Substitutions in an antibody Fv against a bacterial FMN reductase-like protein

The target is a bacterial NADPH-dependent FMN reductase-like domain-containing protein: MKPNILIITSSDGKNLELANKLNDLSKDFNGEFSVLKLSDYELPLYSTKEEENGTPEAAKALTDKFLSADGFIFLSPEYNGSVTPSFINSIAWVSRSGNEDWRSAFNNKPAAIGTHSGGGGNHVLMAMQSQLSFIGCHIVGRKLLTSYSKELNEDSAKSVLDLVAKLASK

The starting Fv, numbered sequentially along each chain, is: VH: EVQLQQSGGELAKPGASVKMSCKSSGYSIAEGDMHWAKQAAGAGLEWIGYINAKYDAAAYNAAFKGKATLAADKSSSTAYMAAAALTSEDSAVYYCAREDGRYVEYWGQGTTLTVSS VL: DVLMTQAPLTLPVSLGDQASISCRSSQASPRGRRIGFLEWYLQKPGQSPALLIYKASNRFSGVPDRFSGSGSGTDFTLKISRVEAEDLGVYYCFQNFGRGYTFGGGTKLEIK

The two are predicted to dock like this:
């Protein structure tokens, strides 16, 4: 059975274009790749007070998508040397919206990380690696760094897609 | 007023499949989650799962994974539950119920499934 | 994983009596969450379940004030201060963890 792999973008601009390009390139590999836009999930800012109002509908749905995934490709623009607020908020809700270990949506799942950045992009990649490896993902070593001056290397992208699919295989 | 109207009773043979429906009125099925529960004769309630039509997302009780499949059609505001590989242990009343993200407050009238032995 | 245990399984009463039904959860909440939400339902003979109490102690709209819920963590109680004929039926507790849901086994409230 083919692994389910989510290509997650935390913004709807160039990083969504990157997500779609990766999805198009993924067709030759042994995985069911799909694009997930965090912007489709309108989440209140996570807090313990907000949690007391119950789990938001969007948080339940996002958590269901993450739990069902066998692997990930995470994409974020670089906002002030880090990820978007939606990226952080989505991870916070997913870790709080399960009925098992707080890392169950992430633990031992392969993940690749990438960016389209207006700046250098190295800081957002470090931020993603730090957060995602902490919460239990196995981060693929090759990063997908793009910018206005650095186009996506398609051979590198294909290598990353193939690796994630292989590592996510059961 | 919110109402959940479930499809009529079903009689099935062992090994068959069934698909029952739950039509909502007074709200859009795209708002909130639709839950399903089972109650065999003389038994308590057992949660099956829910579907969220807006996000096309579902969660299942582990005991019903592979047995039950939940679906929703936003255009008709109707939720569906299908059950496969039926046995006499699947004979029960099946309820749909709506949750608005806080609590499960509206229940359908139930659909009786009888699987002949 | 969460088990919900109700007691008693059958509660015979006379009309006008106080009734008390308990529900115990095998765990207070999923890992890392503050509180699961405990709900109480009444299923009258031949009817669908009806919500009585949500978040352990809040009466749902239209529920008489003779119904009260209490408890936290793993131990919850539903009390009926003066049982009326319309209160007869099967009571279920229901643990709502946002993605995980479990019914208790039920308590039948019946006339002695």
């Amino acid at each position: 059975m083919k692994p389910n792999i989510l290509i997650i973008t935390s913004s709807d601009g160039k990083n969504l274009e990157l997500a779609n390009k990766l999805n198009d390139l993924s067709k030759d590999f042994n995985g069911e790749f799909s694009v997930l836009k965090l912007s489709d999930y309108e989440l209140p800012l996570y807090s313990t007070k907000e949690e007391e109002n119950g789990t938001p509908e969007a948080a339940k749905a996002l958590t269901d998508k993450f739990l069902s995934a066998d692997g990930f490709i995470f994409l974020s623009p670089e906002y002030n040397g880090s990820v978007t607020p939606s990226f952080i908020n989505s991870i916070a809700w997913v870790s709080r919206s399960g009925n098992e270990d707080w890392r169950s949506a992430f633990n031992n799942k392969p993940a690749a990380i990438g960016t389209h950045s207006g700046g250098g992009g190295n800081h957002v990649l470090m931020a993603m690696q730090s957060q995602l490896s902490f919460i239990g993902c196995h981060i693929v070593g090759r990063k997908l760094l793009t910018s206005y001056s650095k186009e996506l290397n398609e051979d590198s992208a294909k290598s990353v897609l193939d690796l994630v699919a292989k590592l996510a295989s059961k | 007023e919110v109402q959940l109207q479930q499809s009529g009773g079903e009689l099935a043979k062992p090994g068959a499949s069934v698909k029952m429906s739950c039509k909502s009125s007074g709200y859009s099925i795209a708002e909130g989650d639709m839950h399903w529960a089972k109650q065999a004769a003389g038994a308590g309630l057992e949660w099956i799962g829910y579907i969220n039509a807006k996000y096309d997302a579902a969660a299942y009780n582990a005991a019903f994974k592979g047995k039950a499949t939940l679906a929703a059609d936003k255009s008709s505001s109707t939720a569906y539950m299908a059950a496969a590989a039926l046995t006499s242990e699947d004979s029960a009343v099946y309820y749909c119920a709506r949750e608005d993200g806080r609590y499960v407050e509206y229940w359908g009238q139930g659909t009786t499934l009888t699987v002949s032995s | 994983d969460v088990l919900m245990t109700q007691a008693p399984l059958t509660l015979p009463v006379s009309l006008g009596d106080q009734a008390s039904i308990s529900c115990r959860s095998s765990q207070a909440s999923p890992r890392g969450r503050r509180i699961g939400f405990l709900e109480w339902y009444l299923q009258k003979p031949g009817q669908s379940p009806a919500l009585l109490i949500y978040k352990a102690s809040n009466r749902f709209s239209g529920v008489p004030d003779r119904f009260s819920g209490s408890g936290s963590g793993t131990d919850f109680t539903l009390k009926i201060s003066r049982v009326e004929a319309e209160d007869l039926g099967v009571y279920y507790c229901f643990q709502n963890f946002g993605r995980g849901y479990t019914f208790g086994g039920g308590t039948k409230l019946e006339i002695k």

All structures and effects on binding here are computational predictions, not measurements.

Step 1 changes VH Y to L at position 50 and E to Q at 99, with VL R to K at 34 and R to Y at 99. VH Y50 hydrogen-bonds to target D64, VH E99 and VL R99 form salt bridges with target K60 and D64 respectively, and VL R34 grazes the surface. Does this variant outperform the reference, the best design so far? No, it is predicted to underperform badly. No reliable pose emerges, plausibly because so much polar pairing disappears at once.

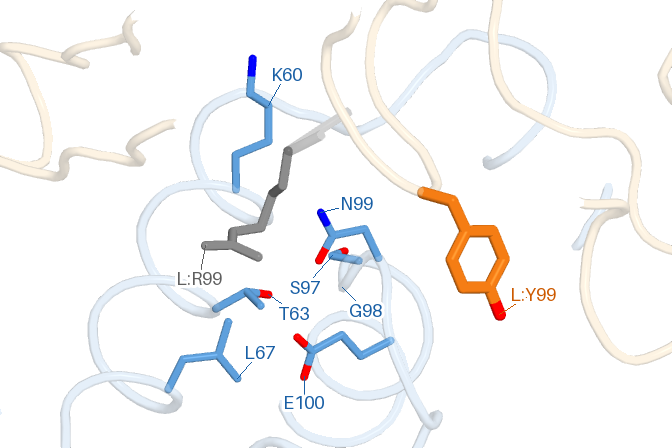
VL R to Y at 99, overlaid on the earlier pose near target K60, T63 and S97, with the old side chain gray, the new orange and the target blue. The close-ups each come from a single predicted structure, whose polar contacts are dashed; the text counts only contacts that most of the models share.

Step 2 changes VH N to R at position 52, which hydrogen-bonds to target E57, and VL R to N at 99, the partner of target D64. Where does it stand? Far behind the reference in the prediction, with no dependable pose. Arginine may be too long for the first site, and asparagine cannot supply a salt bridge at the second.

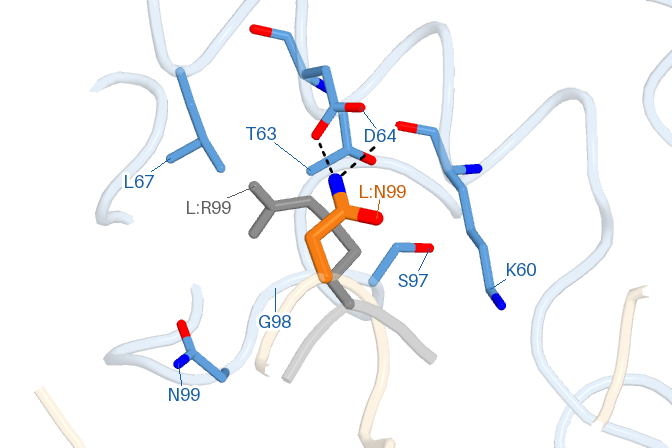
VL R to N at 99, with target K60, T63 and D64.

In step 3, VH takes G to D at position 32, Y to R at 55 and G to L at 101. Its G32 backbone bonds to target E57, Y55 lies against target Y41, E57, A58 and A61, and G101 has no regular partner. What happens to binding? It probably deteriorates sharply, and the placement becomes uncertain. Losing the ring and adding an acid near target E57 could both contribute.

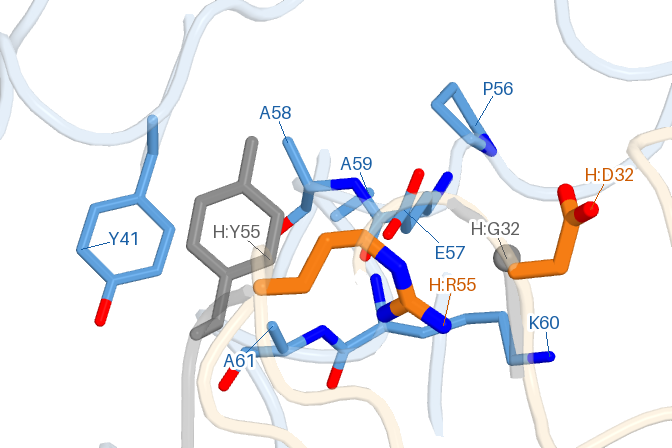
VH Y to R at 55 and G to D at 32, overlaid on the earlier pose near target Y41, E57 and A61.

Step 4 changes VL R to K at position 34 and G to I at 100, which brush target E51/E52 and N99 respectively. Does this improve, impair or maintain binding? It likely improves it, and this becomes the reference. VL K34 stays peripheral, while VL I100 rests against target N99. That added surface may explain the gain, though the substitutions are not separated.

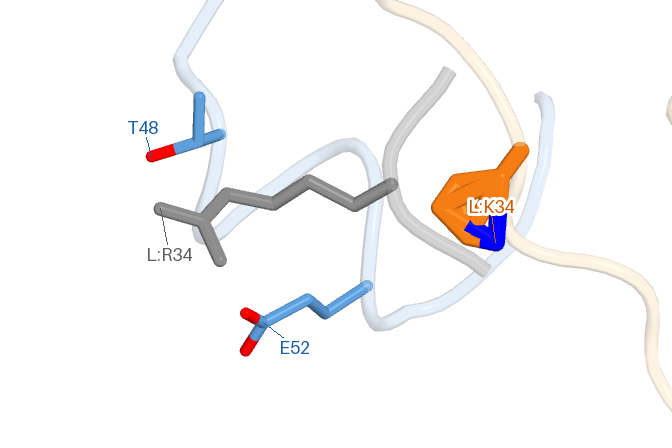
VL R to K at 34, with target T48 and E52.

Step 5 combines VH N to R at position 52 with VL R to K at 31 and R to G at 33. VH N52 bonds to target E57, VL R31 has no stable contact, and VL R33 now leans on target R96. Does complementarity improve? No, predicted binding worsens greatly, with no trustworthy pose. Arginine at VH 52 is again a suspect, despite a charge that should suit target E57.

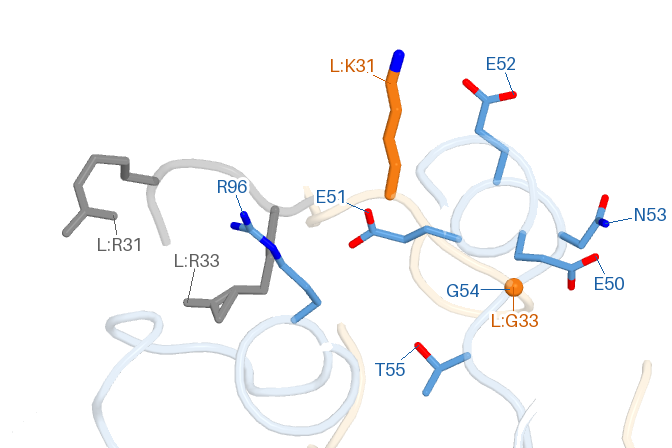
VL R to G at 33 and R to K at 31, overlaid on the earlier pose near target E51, E52 and R96.

Step 6 changes VL G to M at position 32, whose backbone bonds to target R96, and VL Y to S at 101, which bonds to target K60. Would binding get stronger? No, it is expected to weaken. VL M32 reaches target N99, but VL S101 loses contact, and VH Y50 comes away from target K60. Serine is probably too short to reach that lysine.

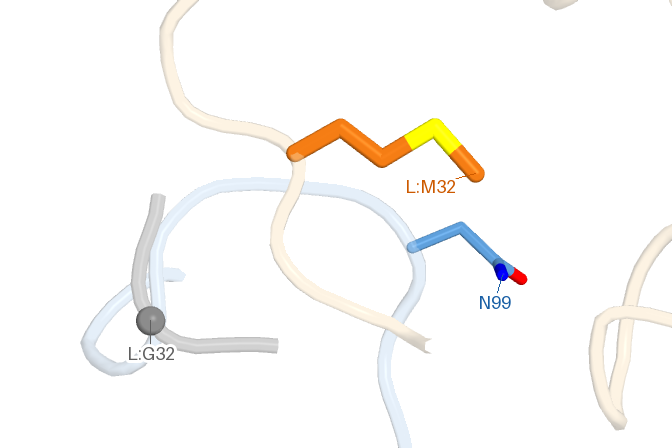
VL G to M at 32 beside target N99, with the old binder overlaid on the new pose.

Step 7 makes VH A to T at position 30 and D to F at 33, plus VL P to F at 30 and N to E at 96. VH A30 skims target E57, and VH D33 pairs with target K60 but sits near the like-charged E57. VL P30 meets target N99, while VL N96 has no partner. Does the variant beat the reference? Yes, it is predicted to, and takes its place. VH F33 lies against target E57 and K60, VL E96 forms a salt bridge with that lysine, and both position 30 residues keep their contacts. Moving the acid plausibly relieves repulsion while preserving the charge pairing.

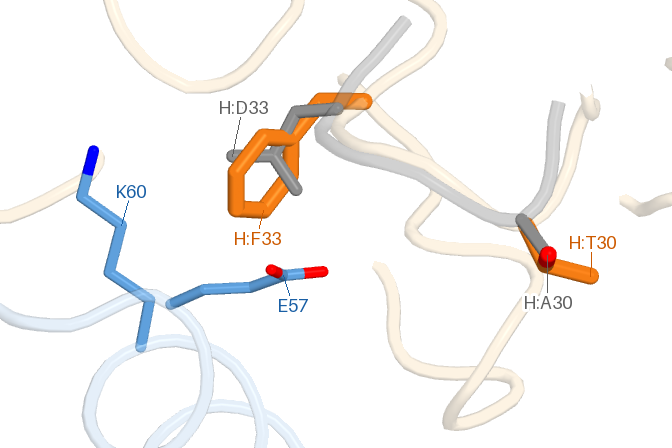
VH D to F at 33 and A to T at 30, with target E57 and K60.

In step 8, VH takes G to K at position 32, Y to I at 55 and A to Y at 57, and VL takes E to Q at 96. The old residues respectively graze target E57, cover the Y41 to A61 patch, touch A61 and K65, and pair with K60. Where does this variant rank? Far behind the reference, by prediction. The pose shifts, taking VH I55 and Y57 toward target D64. VH K32 gains a salt bridge with target E57, but this apparently cannot offset losing the VL 96 bridge and the original fit.

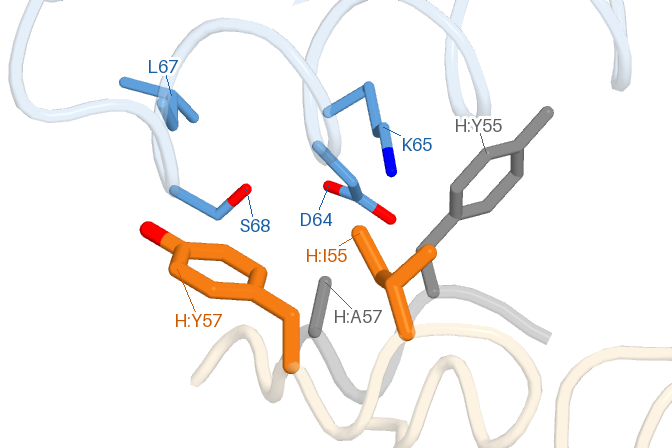
VH Y to I at 55 and A to Y at 57 near target D64, K65 and L67, with the old binder overlaid on the new pose.

What happens in step 9, with VH A to L at position 59, at the fringe of target D64, and VL Y to T at 101, which bonds to target K60? Binding probably deteriorates. VH L59 adds little, and VL T101 loses the bond, as serine did. New contacts with target E51 and E100 do not appear to compensate.

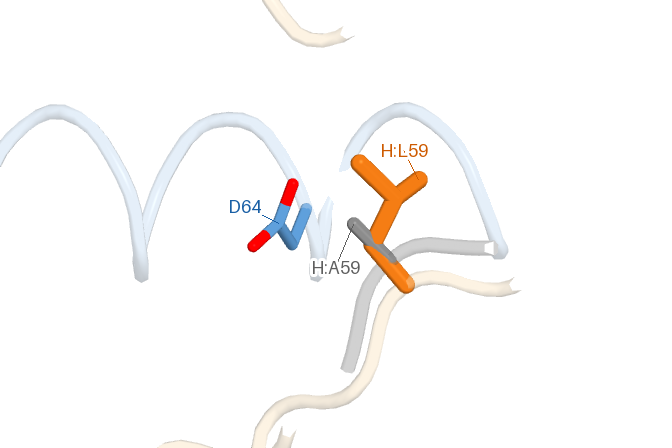
VH A to L at 59, with target D64.

Step 10 changes VL R to I at position 31 and R to P at 99. VL R31 now bonds to the target E100 backbone and touches W102, while VL R99 pairs with target D64. Is binding improved, impaired or maintained? Likely impaired. VL I31 only grazes target T55, and VL P99 meets target L67. Neither side chain can replace arginine's charge or hydrogen bonds, which probably explains the decline.

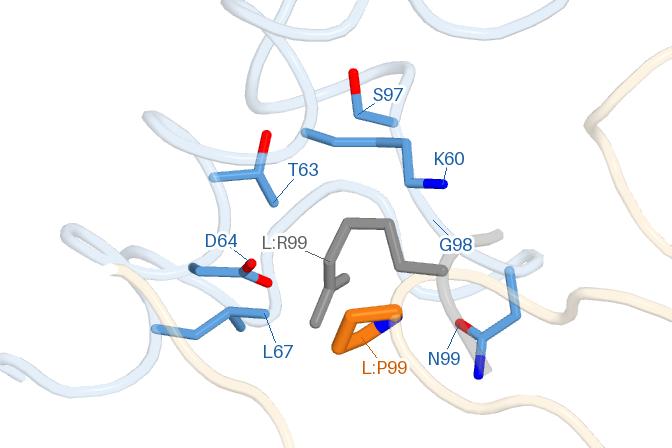
VL R to P at 99, with target K60, D64 and L67.

Step 11 brings VH Y to N at position 55 and E to L at 99, with VL F to M at 37 and G to A at 98. VH Y55 covers its patch around target A58, while the others make slight contact or none. Is the fit better? No, modelled binding is much worse. VL A98 meets target S97 and G98, but VH N55 moves to target K65, and VH N52 and D56 lose their hydrogen bonds. The tyrosine may hold this whole loop in place.

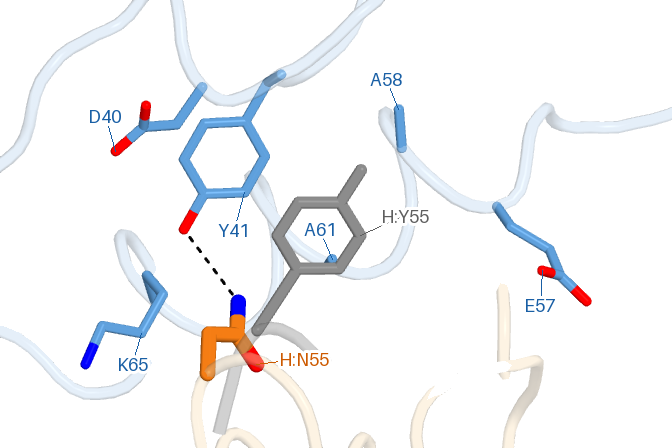
VH Y to N at 55, with target Y41, A58, A61 and K65.

Would binding strengthen in step 12, with VL F to V at position 30, which rests on target N99, and VL F to L at 97, which skims it? No, it is expected to stay about the same, so the reference stands. VL V30 keeps the contact, and the VL L97 backbone bonds to target N99. Aromatic rings seem dispensable here.

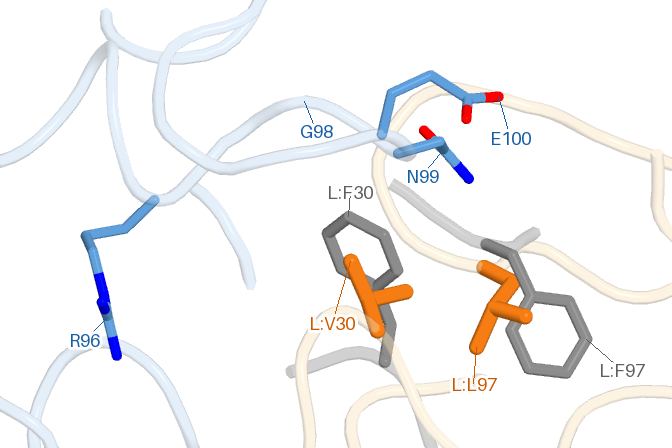
VL F to V at 30 and F to L at 97, with target G98, N99 and E100.

Step 13 changes VH F to Y at position 33, against target E57 and K60, and VH Y to G at 55, against target Y41, A58 and A61. Does it surpass the reference? No, it is predicted to fall far short, without a credible pose. Glycine removes the tyrosine's entire side chain, the likelier cause, though the added hydroxyl at VH 33 is not tested alone.

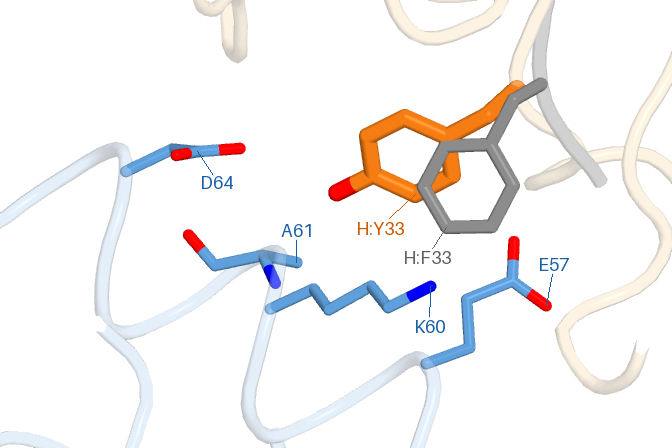
VH F to Y at 33, with target E57, K60, A61 and D64.

Step 14 makes VH N to T at position 52 and G to D at 101, plus VL F to P at 30 and F to L at 37. VH N52 bonds to target E57, VL F30 touches target N99, and the other two lack stable contacts. Where does it stand? Far behind the reference in the model. VH T52 loses the hydrogen bond and VL P30 loses contact, probably outweighing VL L37's light touch on target N53 and G54.

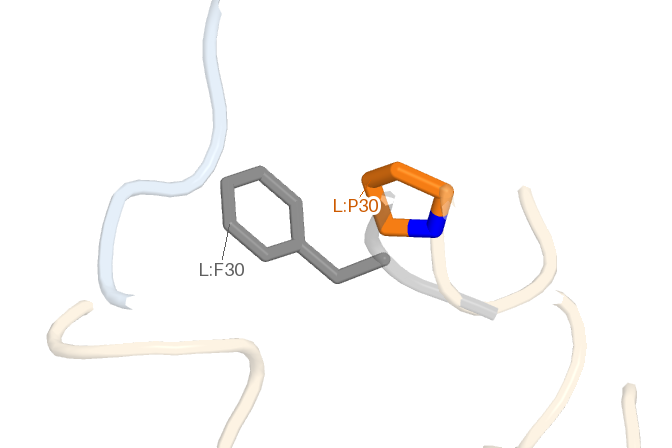
VL F to P at 30, with the old binder overlaid on the new pose and no target residue close enough to draw.

What does step 15 do, with VL R to Q at position 33, now just brushing target E51, and VL G to D at 36, which has no partner? Binding probably improves, making this the reference. VL Q33 rests on target G54 and hydrogen-bonds to T55, while VL R31 gains bonds to the target R96 and G98 backbone. VL D36 makes no steady contact, so the benefit may come from a better-seated loop.

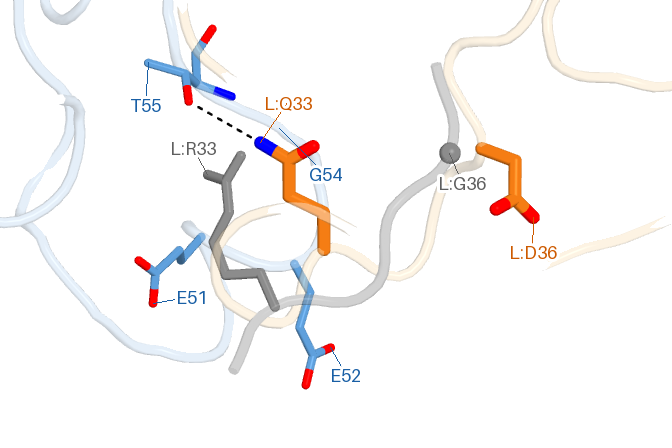
VL R to Q at 33 and G to D at 36, with target E51, E52, G54 and T55.

In step 16, VH takes M to V at position 34, R to H at 102 and E to D at 105, none of which contacts the target steadily. Does this improve, impair or maintain binding? It likely improves it, and all three are kept. VH H102 lies against target G54 and T55 and bonds to the T55 backbone, while VL Q33 gives up those contacts. The compact ring may suit this spot, though indirect effects of the other two remain possible.

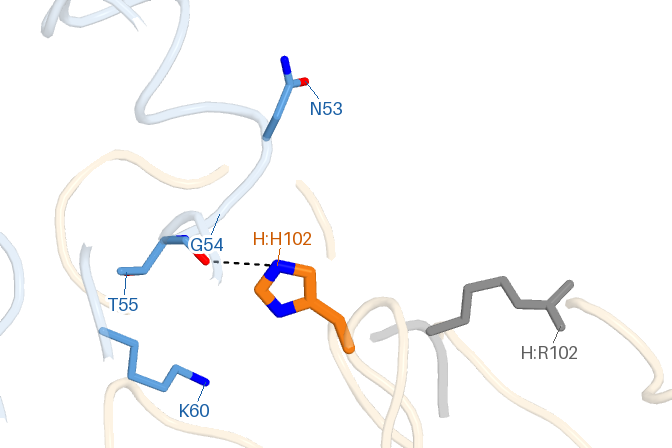
VH R to H at 102, with target N53, G54, T55 and K60.

The best design combines steps 4, 7, 15 and 16, and is predicted to bind far better than the start, with a confidently modelled interface: VH: EVQLQQSGGELAKPGASVKMSCKSSGYSITEGFVHWAKQAAGAGLEWIGYINAKYDAAAYNAAFKGKATLAADKSSSTAYMAAAALTSEDSAVYYCAREDGHYVDYWGQGTTLTVSS VL: DVLMTQAPLTLPVSLGDQASISCRSSQASFRGQKIDFLEWYLQKPGQSPALLIYKASNRFSGVPDRFSGSGSGTDFTLKISRVEAEDLGVYYCFQEFGRIYTFGGGTKLEIK

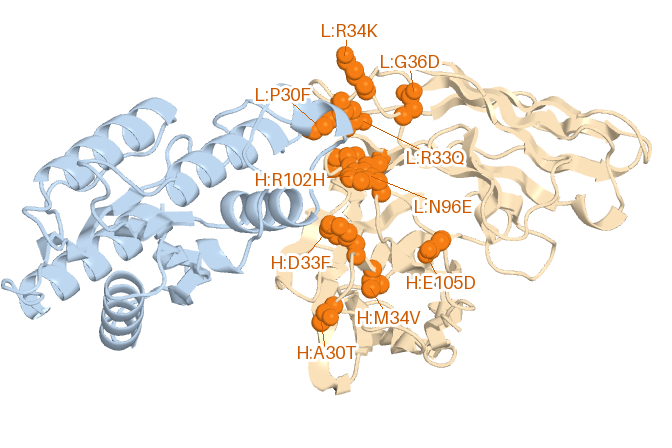
The final complex, with the target pale blue, the binder pale orange and side chains that differ from the start as orange spheres.

What does this target want from a binder? The predictions favor surrounding target K60 with an acid at VL 96, a hydrogen-bonding tyrosine at VL 101 and a ring at VH 33. They favor tyrosine at VH 50 and arginine at VL 99 for target D64, asparagine at VH 52 for target E57, and tyrosine at VH 55 over target Y41, A58 and A61. At the edges, they favor histidine at VH 102 against target G54 and T55, lysine at VL 34 for target E52, nonpolar side chains at VL 30 and 100 against target N99, and arginine at VL 31 for the nearby target backbone.

They disfavor replacing VH N52, VH Y55 or VL R99, shortening VL Y101, and probably placing an acid beside target E57. Because every step combines substitutions, each preference for a single position remains an inference.